Q: The target is 5-formyltetrahydrofolate cyclo-ligase from a Saprospiraceae bacterium: MGAIENNNALKKSMRRYFRQLRDAMAPEEKTRAEAAICLQLKETLLTWKARRIHTFLPMDEEVNIWPVIRWALGAGIELSVPKTLADRKLEHLVLKDPDDLASGVFGTSHPRVEIIDSGPYDVILVPGLAFDPQGNRLGYGAGYYDHFLVDHPSAIKVGICFAEQIADFVPHDAHDIPVDTVISELGLYSDQIH

The starting binder is a nanobody, numbered sequentially along its chain: QVQLVESGGGLVQPGGSLRLSCAASGFTLSSYSTGWFRQDPGKEREFVAALIGHHDFKAYADSVKGRFTISRDNAKNTLYLQMNNPKPEDTAVYYCARFVSSPSRPDRSNSNYWGQGTQVTVSS

Folding the sequences together gives this model.
């Protein structure tokens, strides 16, 4: 029987590292990567015939998926987005007007008109600092998505990141919820293990 | 067969130095995240240091930063922990590990691979 290990210090060091790595991307490289990610994401959502999607609203450092968000709204896809609350909680709101947002905590945004939509969702787009090929995710450290994802076992969970954010190993605890696949500018990764 | 064999443990004086080695076989060390943990009897294994695979990033627990250095020799397929200025609280059994993602998803792979451990004792 193996002993329980404590990975908190490792997670902290890796969060610092991957945040710096992401933030150091050249602007032209970042723009090309984002265009490739958006194209692959659109094609994936069309292939899956996704009708109800939960998505993050990108912050400055995250992959800019706003083109996909706007496309999905124009295509009649139902979108919901998180509103960040206190105590590691998210509230999920319908996104109808991407240009009518209110400011929230930690520099986040959410719809000014607050219509609650608790799901179910076909697809959840998930941000993170790092992902591994098995879908484990290194989040920002506050646990918001871990609490959210546990309630949605049937939704397809898609990690969105730059290729530099893919690691061979992401430390995780037994209660962490992996994503089902990861999209980067290099393509669609799945939990296929050889 | 994956194997990790630690060596180099023993008695060391405070302020001295000791180098632990971990000979790996059955896999290429540089292709996987690997590292060192330590354990006192009755306590959980405590993270000490890691090398994160393709990024070659070195992570350390706060308690050993500036004193311990992790490294590897790819030609010898061996992982090292250089322990400088050890303190009595560094006394523990030290384990080499190849990290494996938790089975939080359907998975055919094994749990983390561990060596047998090597005792380090820092005299008080």
């Amino acid at each position: 029987m193996g002993a329980i290990e404590n990975n908190n210090a490792l997670k902290k060091s890796m969060r610092r590292y991957f945040r710096q790595l992401r933030d150091a991307m050249a602007p032209e490289e970042k723009t090309r990567a984002e265009a490739a990610i958006c194209l692959q994401l659109k094609e994936t959502l069309l292939t899956w015939k996704a009708r109800r999607i939960h998505t993050f609203l990108p912050m400055d450092e995250e992959v800019n998926i706003w083109p996909v968000i706007r496309w999905a709204l124009g295509a009649g896809i139902e979108l919901s987005v998180p509103k960040t609350l206190a105590d590691r909680k998210l509230e999920h709101l319908v996104l109808k007007d991407p240009d009518d947002l209110a400011s929230g905590v930690f520099g986040t945004s959410h719809p000014r008109v607050e219509i609650i939509d608790s799901g179910p969702y076909d697809v959840i787009l998930v941000p993170g600092l790092a992902f591994d090929p098995q879908g484990n995710r290194l989040g920002y450290g506050a646990g918001y998505y871990d609490h959210f994802l546990v309630d949605h076992p049937s939704a397809i969970k898609v990690g969105i990141c730059f290729a530099e954010q893919i690691a061979d190993f992401v430390p995780h605890d037994a209660h962490d919820i992996p994503v089902d696949t990861v999209i980067s500018e290099l393509g669609l990764y799945s939990d296929q293990i050889h | 067969q994956v194997q990790l064999v630690e060596s180099g443990g023993g008695l060391v004086q405070p302020g001295g130095s000791l180098r632990l080695s971990c000979a790996a076989s059955g896999f290429t060390l540089s292709s996987y995240s690997t590292g060192w943990f330590r354990q006192d009897p009755g306590k959980e294994r405590e993270f000490v240091a890691a090398l994160i695979g393709h990024h070659d990033f070195k992570a350390y627990a706060d308690s050993v930063k500036g004193r311990f250095t992790i490294s590897r020799d790819n030609a010898k397929n061996t992982l090292y922990l250089q322990m400088n200025n050890p303190k009595p609280e560094d006394t523990a059994v030290y384990y080499c590990a190849r990290f494996v993602s938790s089975p939080s998803r359907p998975d055919r792979s094994n749990s983390n691979y561990w060596g047998q451990g090597t005792q380090v004792t820092v005299s008080s």

A: All structures and binding effects here are computed, and none has been tested by experiment.

Q: Suppose Asn112Tyr were present in CDR3. Would the nanobody become a poorer binder?

A: No, it is predicted to be a better one. Asn112 only grazes the target's Glu5, whereas tyrosine hydrogen-bonds to Glu5 and Asn7 and rests against Glu5 and Phe169. A ring tipped with a hydroxyl seems to suit this partly polar, partly greasy patch. This variant becomes the parent, the design that further changes build on.

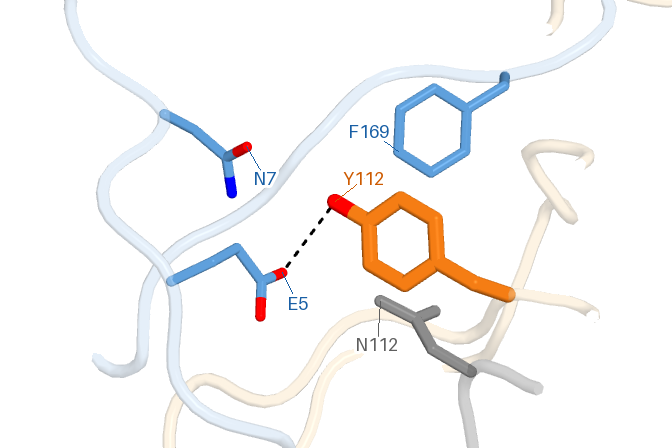
Asn112Tyr with target Glu5, Asn7 and Phe169, showing the old side chain in gray, the new one in orange and target residues in blue. In every panel, a dashed line is a polar contact in that particular model; the text counts only contacts that most of the models share.

Q: Which better describes the Asn110Asp variant, also in CDR3: stronger than the parent, or weaker?

A: Weaker, by prediction. Asn110 hydrogen-bonds to the target's Glu5 and the His172 backbone, and lies against Pro171 and His172. Aspartate keeps no steady contact, probably because it lacks the amide's hydrogen-bond donor and brings negative charge near Glu5.

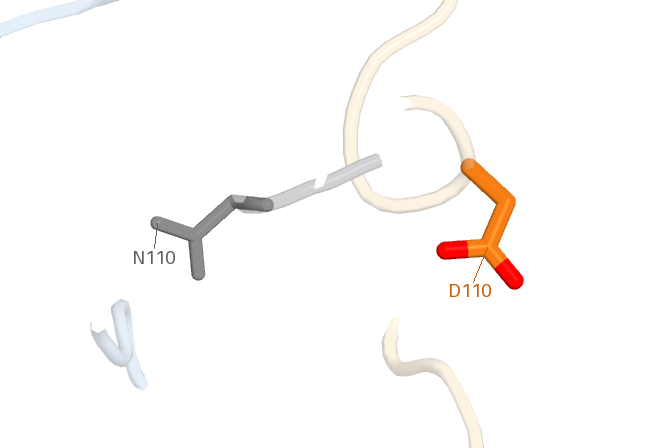
Asn110Asp, with the old binder laid onto the new pose and no target residue near enough to draw.

Q: Ser101Ile in CDR3: good idea or bad idea for binding?

A: Bad idea; predicted binding drops sharply. The serine hydrogen-bonds to the target's Asp132 and the Gln134 backbone. Isoleucine loses those bonds and merely brushes Gln134 and Asp168, and the binder shifts. A branched hydrocarbon appears ill suited to this polar spot.

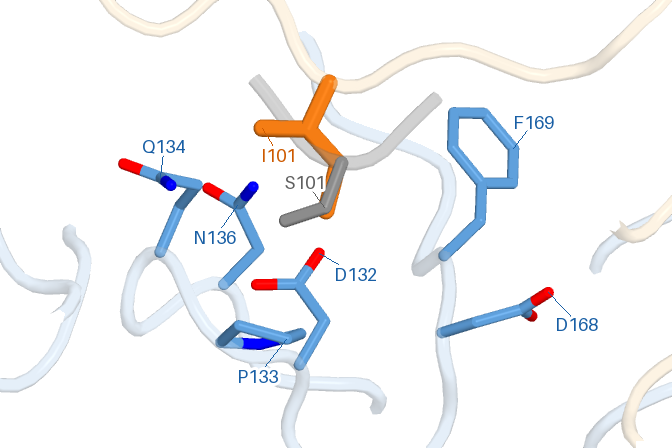
Ser101Ile with target Asp132, Gln134 and Asp168.

Q: If CDR3 carried Ser104Arg, would binding suffer?

A: No, it is expected to be about as good as before. Serine touches the target's Pro178. Arginine keeps that contact, adds His172 and hydrogen-bonds to the backbone of Ala174 and Asp176. The binder's Arg108 loses contact with Ala174, which may offset the gain. The parent keeps its serine.

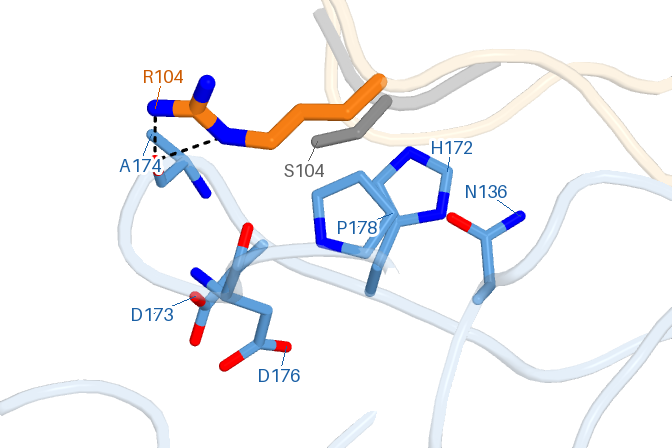
Ser104Arg with target His172, Ala174, Asp176 and Pro178.

Q: Is the Ala50Tyr variant, in CDR2, a stronger binder than the parent or a weaker one?

A: A much weaker one in the model. Alanine hardly reaches the target's Leu10, while tyrosine presses on Leu10 and Met14. However, the binder's Arg45 and Ser101 lose hydrogen bonds to the backbone of target Ile4 and Gln134, respectively. The ring may be too bulky to let the rest of the interface settle.

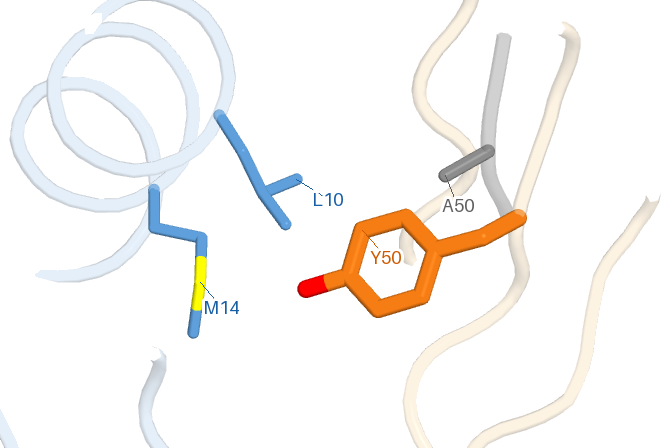
Ala50Tyr with target Leu10 and Met14.

Q: Is Ser31Thr in CDR1 a good or a bad idea?

A: Neither, really; computed binding holds steady. Serine only skims the target's Asp168, and threonine has no lasting contact, so this position seems to contribute little. The change is not kept.

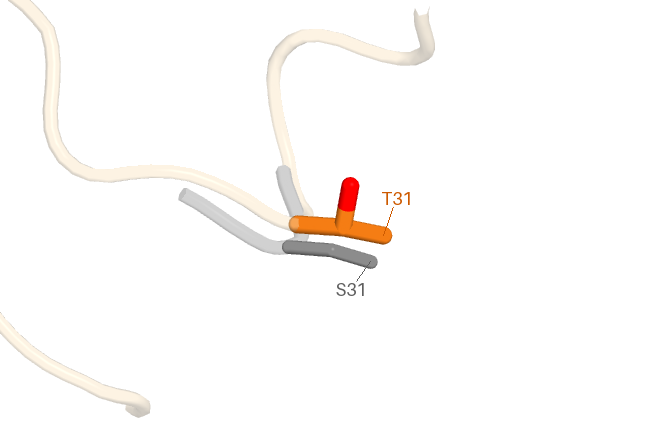
Ser31Thr, with no target residue close enough to be drawn.

Q: Suppose CDR2 had Phe57Leu. Would this be a poorer binder?

A: Yes, a far poorer one is predicted. Phenylalanine lies against Ser13 and Tyr17 on a target helix. With leucine, the binder cannot be placed reliably, so its new contacts are unknown. The broad aromatic face probably provides a fit that a smaller, branched side chain cannot.

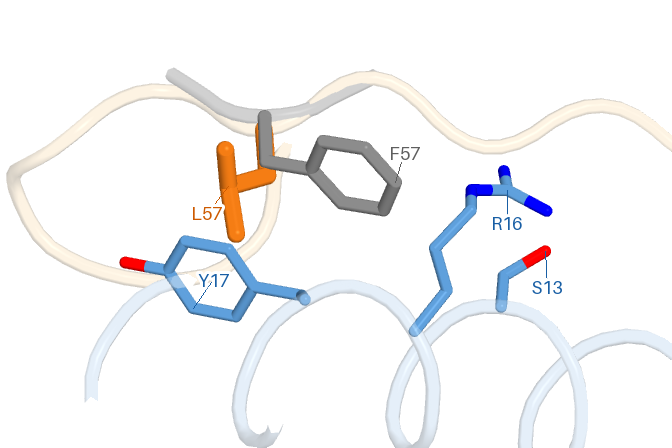
Phe57Leu laid onto the parent's pose, with target Ser13, Arg16 and Tyr17.

Q: Which describes Arg108Thr in CDR3: stronger than the parent, or weaker?

A: Neither; it is modelled as binding equivalently. Arginine leans on the target's Ala174, while threonine hydrogen-bonds through its backbone to His172. The binder's Asn110 and Tyr112 lose their hydrogen bonds to target Glu5 at no evident net cost. The long, charged side chain appears dispensable, though the parent retains it.

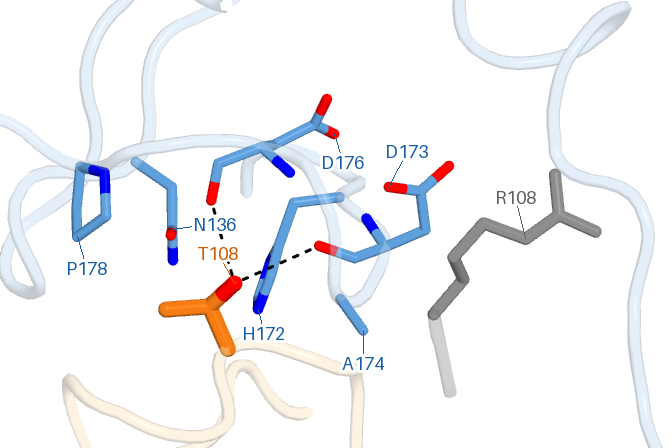
Arg108Thr, with the old binder laid onto the new pose, beside target His172 and Ala174.

Q: Ser104Asn: good or bad for binding?

A: Neither, as predicted affinity hardly moves. Asparagine trades serine's contact with the target's Pro178 for one with His172, and hydrogen-bonds to the backbone of Asp173 and Asp176. As with arginine here, the binder's Arg108 leaves Ala174. This position seems to tolerate different polar residues without rewarding their extra bonds, and serine stays.

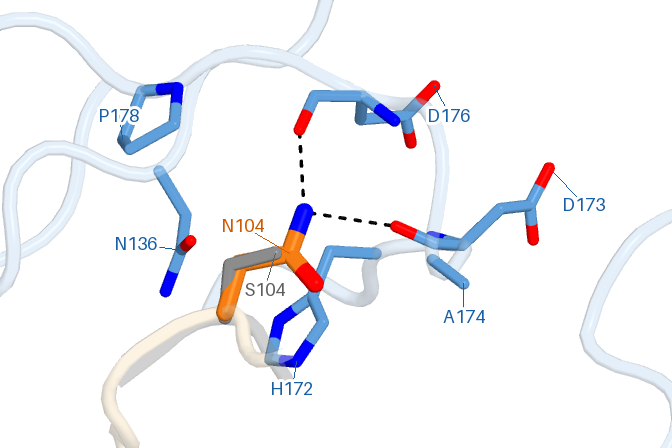
Ser104Asn with target His172, Asp173, Asp176 and Pro178.

Q: Would the nanobody bind more poorly with Ser101Arg?

A: Yes, the prediction is poorer binding. Arginine might seem a natural partner for the target's Asp132, but it gives up serine's bonds to Asp132 and Gln134 and lies against Asp168 instead. The binder shifts, and its Ser33 loses a backbone hydrogen bond to Asp168. As with isoleucine, a larger side chain apparently cannot reproduce serine's fit.

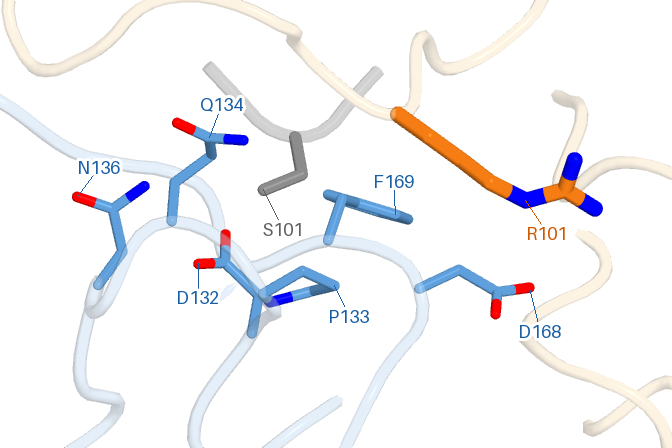
Ser101Arg with target Asp132, Gln134 and Asp168.

Q: Does Ser102Glu in CDR3 make a stronger binder than the parent, or a weaker one?

A: Neither; the two are predicted to bind alike. Ser102 hydrogen-bonds through its backbone to the target's Asn136, while glutamate just grazes Gln134. The neighboring Ser101 also loses its bond to the Gln134 backbone, suggesting that these particular bonds matter little. The change is set aside.

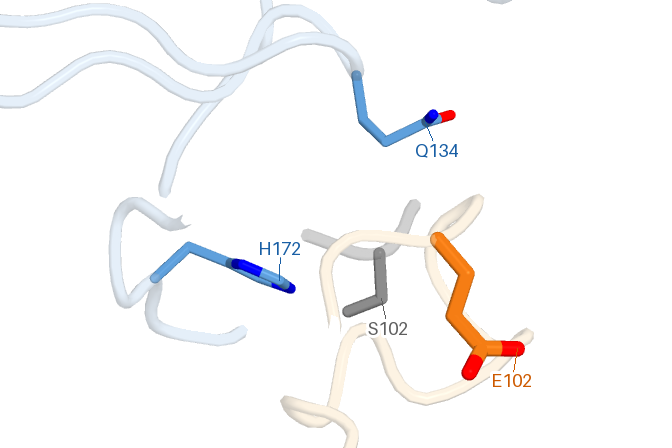
Ser102Glu with target Gln134 and His172.

Q: Is Tyr112Met a good idea or a bad one?

A: A bad one; modelled binding falls. Tyrosine's hydrogen bonds to the target's Glu5 and Asn7 disappear, as does its contact with Phe169. In a shifted pose, methionine touches Ile4 and makes a backbone bond with Gly2. Since asparagine also does worse here, the ring and hydroxyl together seem to offer more than polarity or greasiness alone.

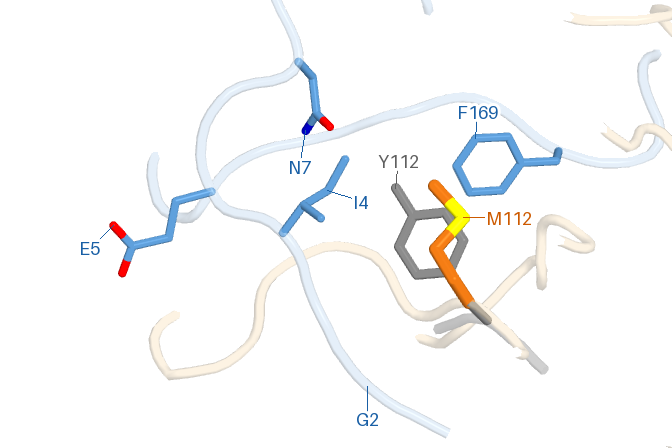
Tyr112Met with target Gly2, Ile4, Glu5, Asn7 and Phe169.

Q: Suppose Ser33Arg were present in CDR1. Would binding be poorer?

A: Yes, much poorer by prediction. Serine holds the target's Asp168 with both its backbone and its hydroxyl. Despite the complementary charge, arginine yields no dependable model of the complex. It is plausibly too large for such a close approach.

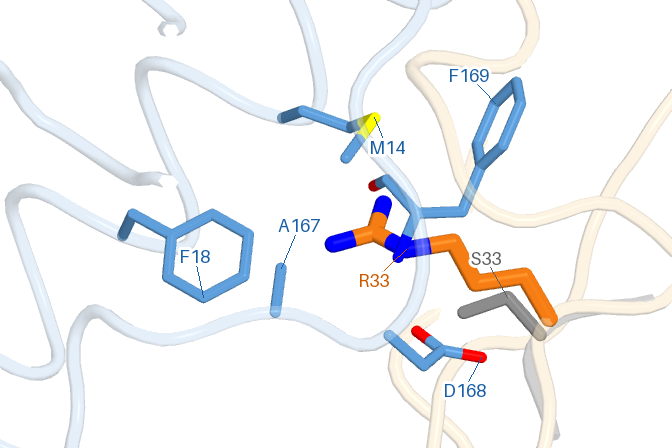
Ser33Arg laid onto the parent's pose, with target Met14, Phe18, Asp168 and Phe169.

Q: Which better describes Ser111Asn in CDR3: stronger than the parent, or weaker?

A: Stronger, according to the model. Serine scarcely meets the target's Phe169. Asparagine rests on it and hydrogen-bonds to Glu5 and to His172, including its backbone. The longer amide seems able to bridge these distant parts of the target's chain. The binder's Asn110 gives up its bond to Glu5, while framework Trp114 gains contact with target Ile4 and Glu5. This variant, carrying Tyr112 and Asn111, is now the parent.

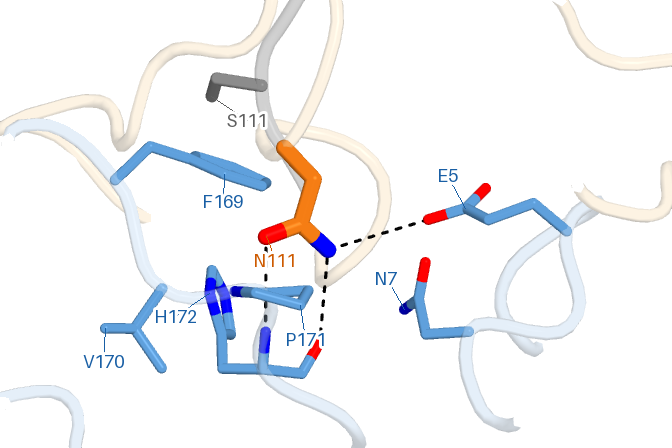
Ser111Asn with target Glu5, Phe169 and His172.

Q: Ser33Asn: good idea or bad idea?

A: Bad idea; expected binding falls steeply. Asparagine can form hydrogen bonds, yet replacing the serine that grips the target's Asp168 again leaves the binder's placement uncertain. Taken with arginine, this suggests that even a modest increase in size is unwelcome here.

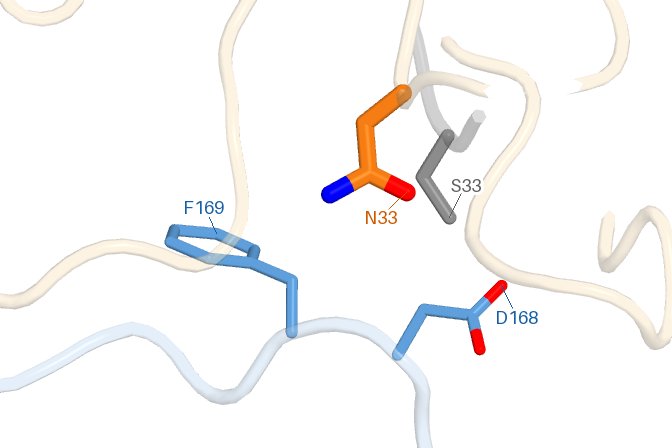
Ser33Asn with target Asp168 and Phe169.

Q: If Ser101Thr were introduced, would the nanobody become a poorer binder?

A: Yes, the model makes it far poorer. Threonine keeps a hydroxyl but loses serine's hydrogen bond to the target's Asp132, making only glancing contact with Gln134, Asp168 and Phe169. Its extra methyl may prevent the hydroxyl from lining up. Isoleucine, arginine and threonine all forfeit this bond, which points to a need for serine's small size and exact geometry.

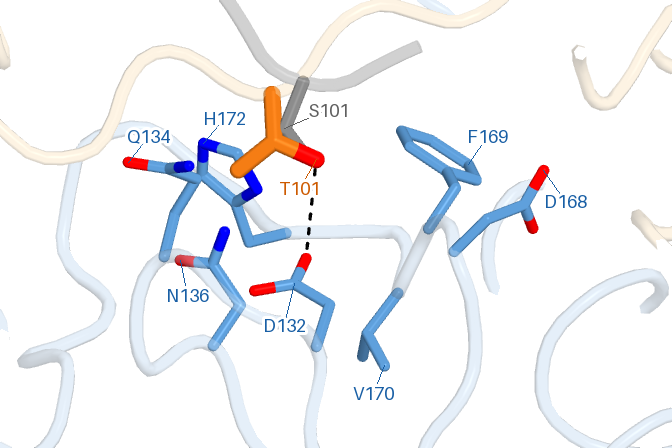
Ser101Thr with target Asp132, Gln134, Asp168 and Phe169.

Q: Is the His54Ser variant, in CDR2, stronger than the parent or weaker?

A: It is predicted to be stronger. Histidine has no stable contact, whereas serine nestles against the target's Ala167 and Asp168 and hydrogen-bonds to the side chain and backbone of Asp168. Next door, the binder's His55 gains contact with target Tyr17 and Phe18 and a bond to the Glu164 backbone. The smaller residue probably lets CDR2 sit closer. This change is kept.

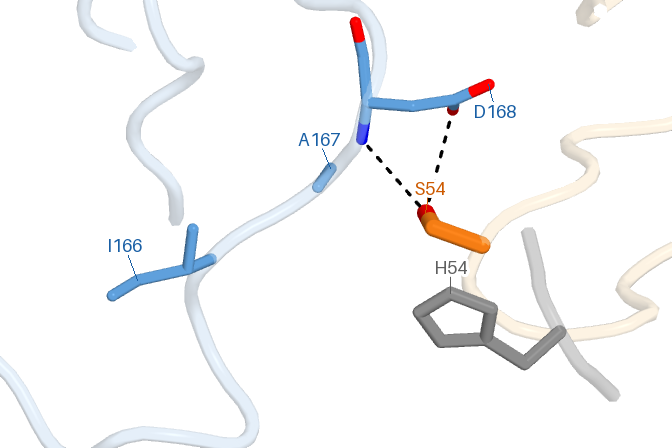
His54Ser with target Ile166, Ala167 and Asp168.

Q: Which design is best overall?

A: The one combining Asn112Tyr, Ser111Asn and His54Ser. It is predicted to bind far better than the starting nanobody, with a confidently modelled interface: QVQLVESGGGLVQPGGSLRLSCAASGFTLSSYSTGWFRQDPGKEREFVAALIGSHDFKAYADSVKGRFTISRDNAKNTLYLQMNNPKPEDTAVYYCARFVSSPSRPDRSNNYYWGQGTQVTVSS

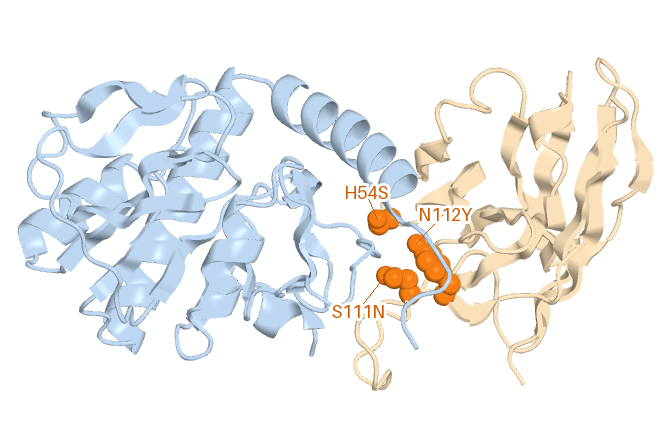
The final complex, with the target in pale blue, the binder in pale orange and the side chains that differ from the start as orange spheres.

Q: What does this target want from a binder?

A: The predictions favor small hydroxyl side chains facing its aspartates, with binder Ser33 and Ser54 on Asp168 and Ser101 on Asp132. Around the target's Glu5, Asn7, Phe169 and His172, they favor residues that combine close contact with hydrogen bonding, namely Asn111 and Tyr112, beside a neutral Asn110.

The target helix bearing Leu10, Met14 and Tyr17 appears to prefer an aromatic ring at binder position 57. The binder's Phe47, Ile52, His55 and Phe99 also cover that helix, and Arg45 pairs its backbone with target Ile4 and Asn6, although no variant probes these positions.

The predictions argue against anything larger than serine at binder positions 33 and 101, a bulky ring at 50, leucine at 57, an acid at 110 and methionine at 112. The changes tried at 31, 102, 104 and 108 make little computed difference. Extra contacts alone are no guarantee, and the favored changes are those that add them while leaving the serine bonds to Asp132 and Asp168 in place.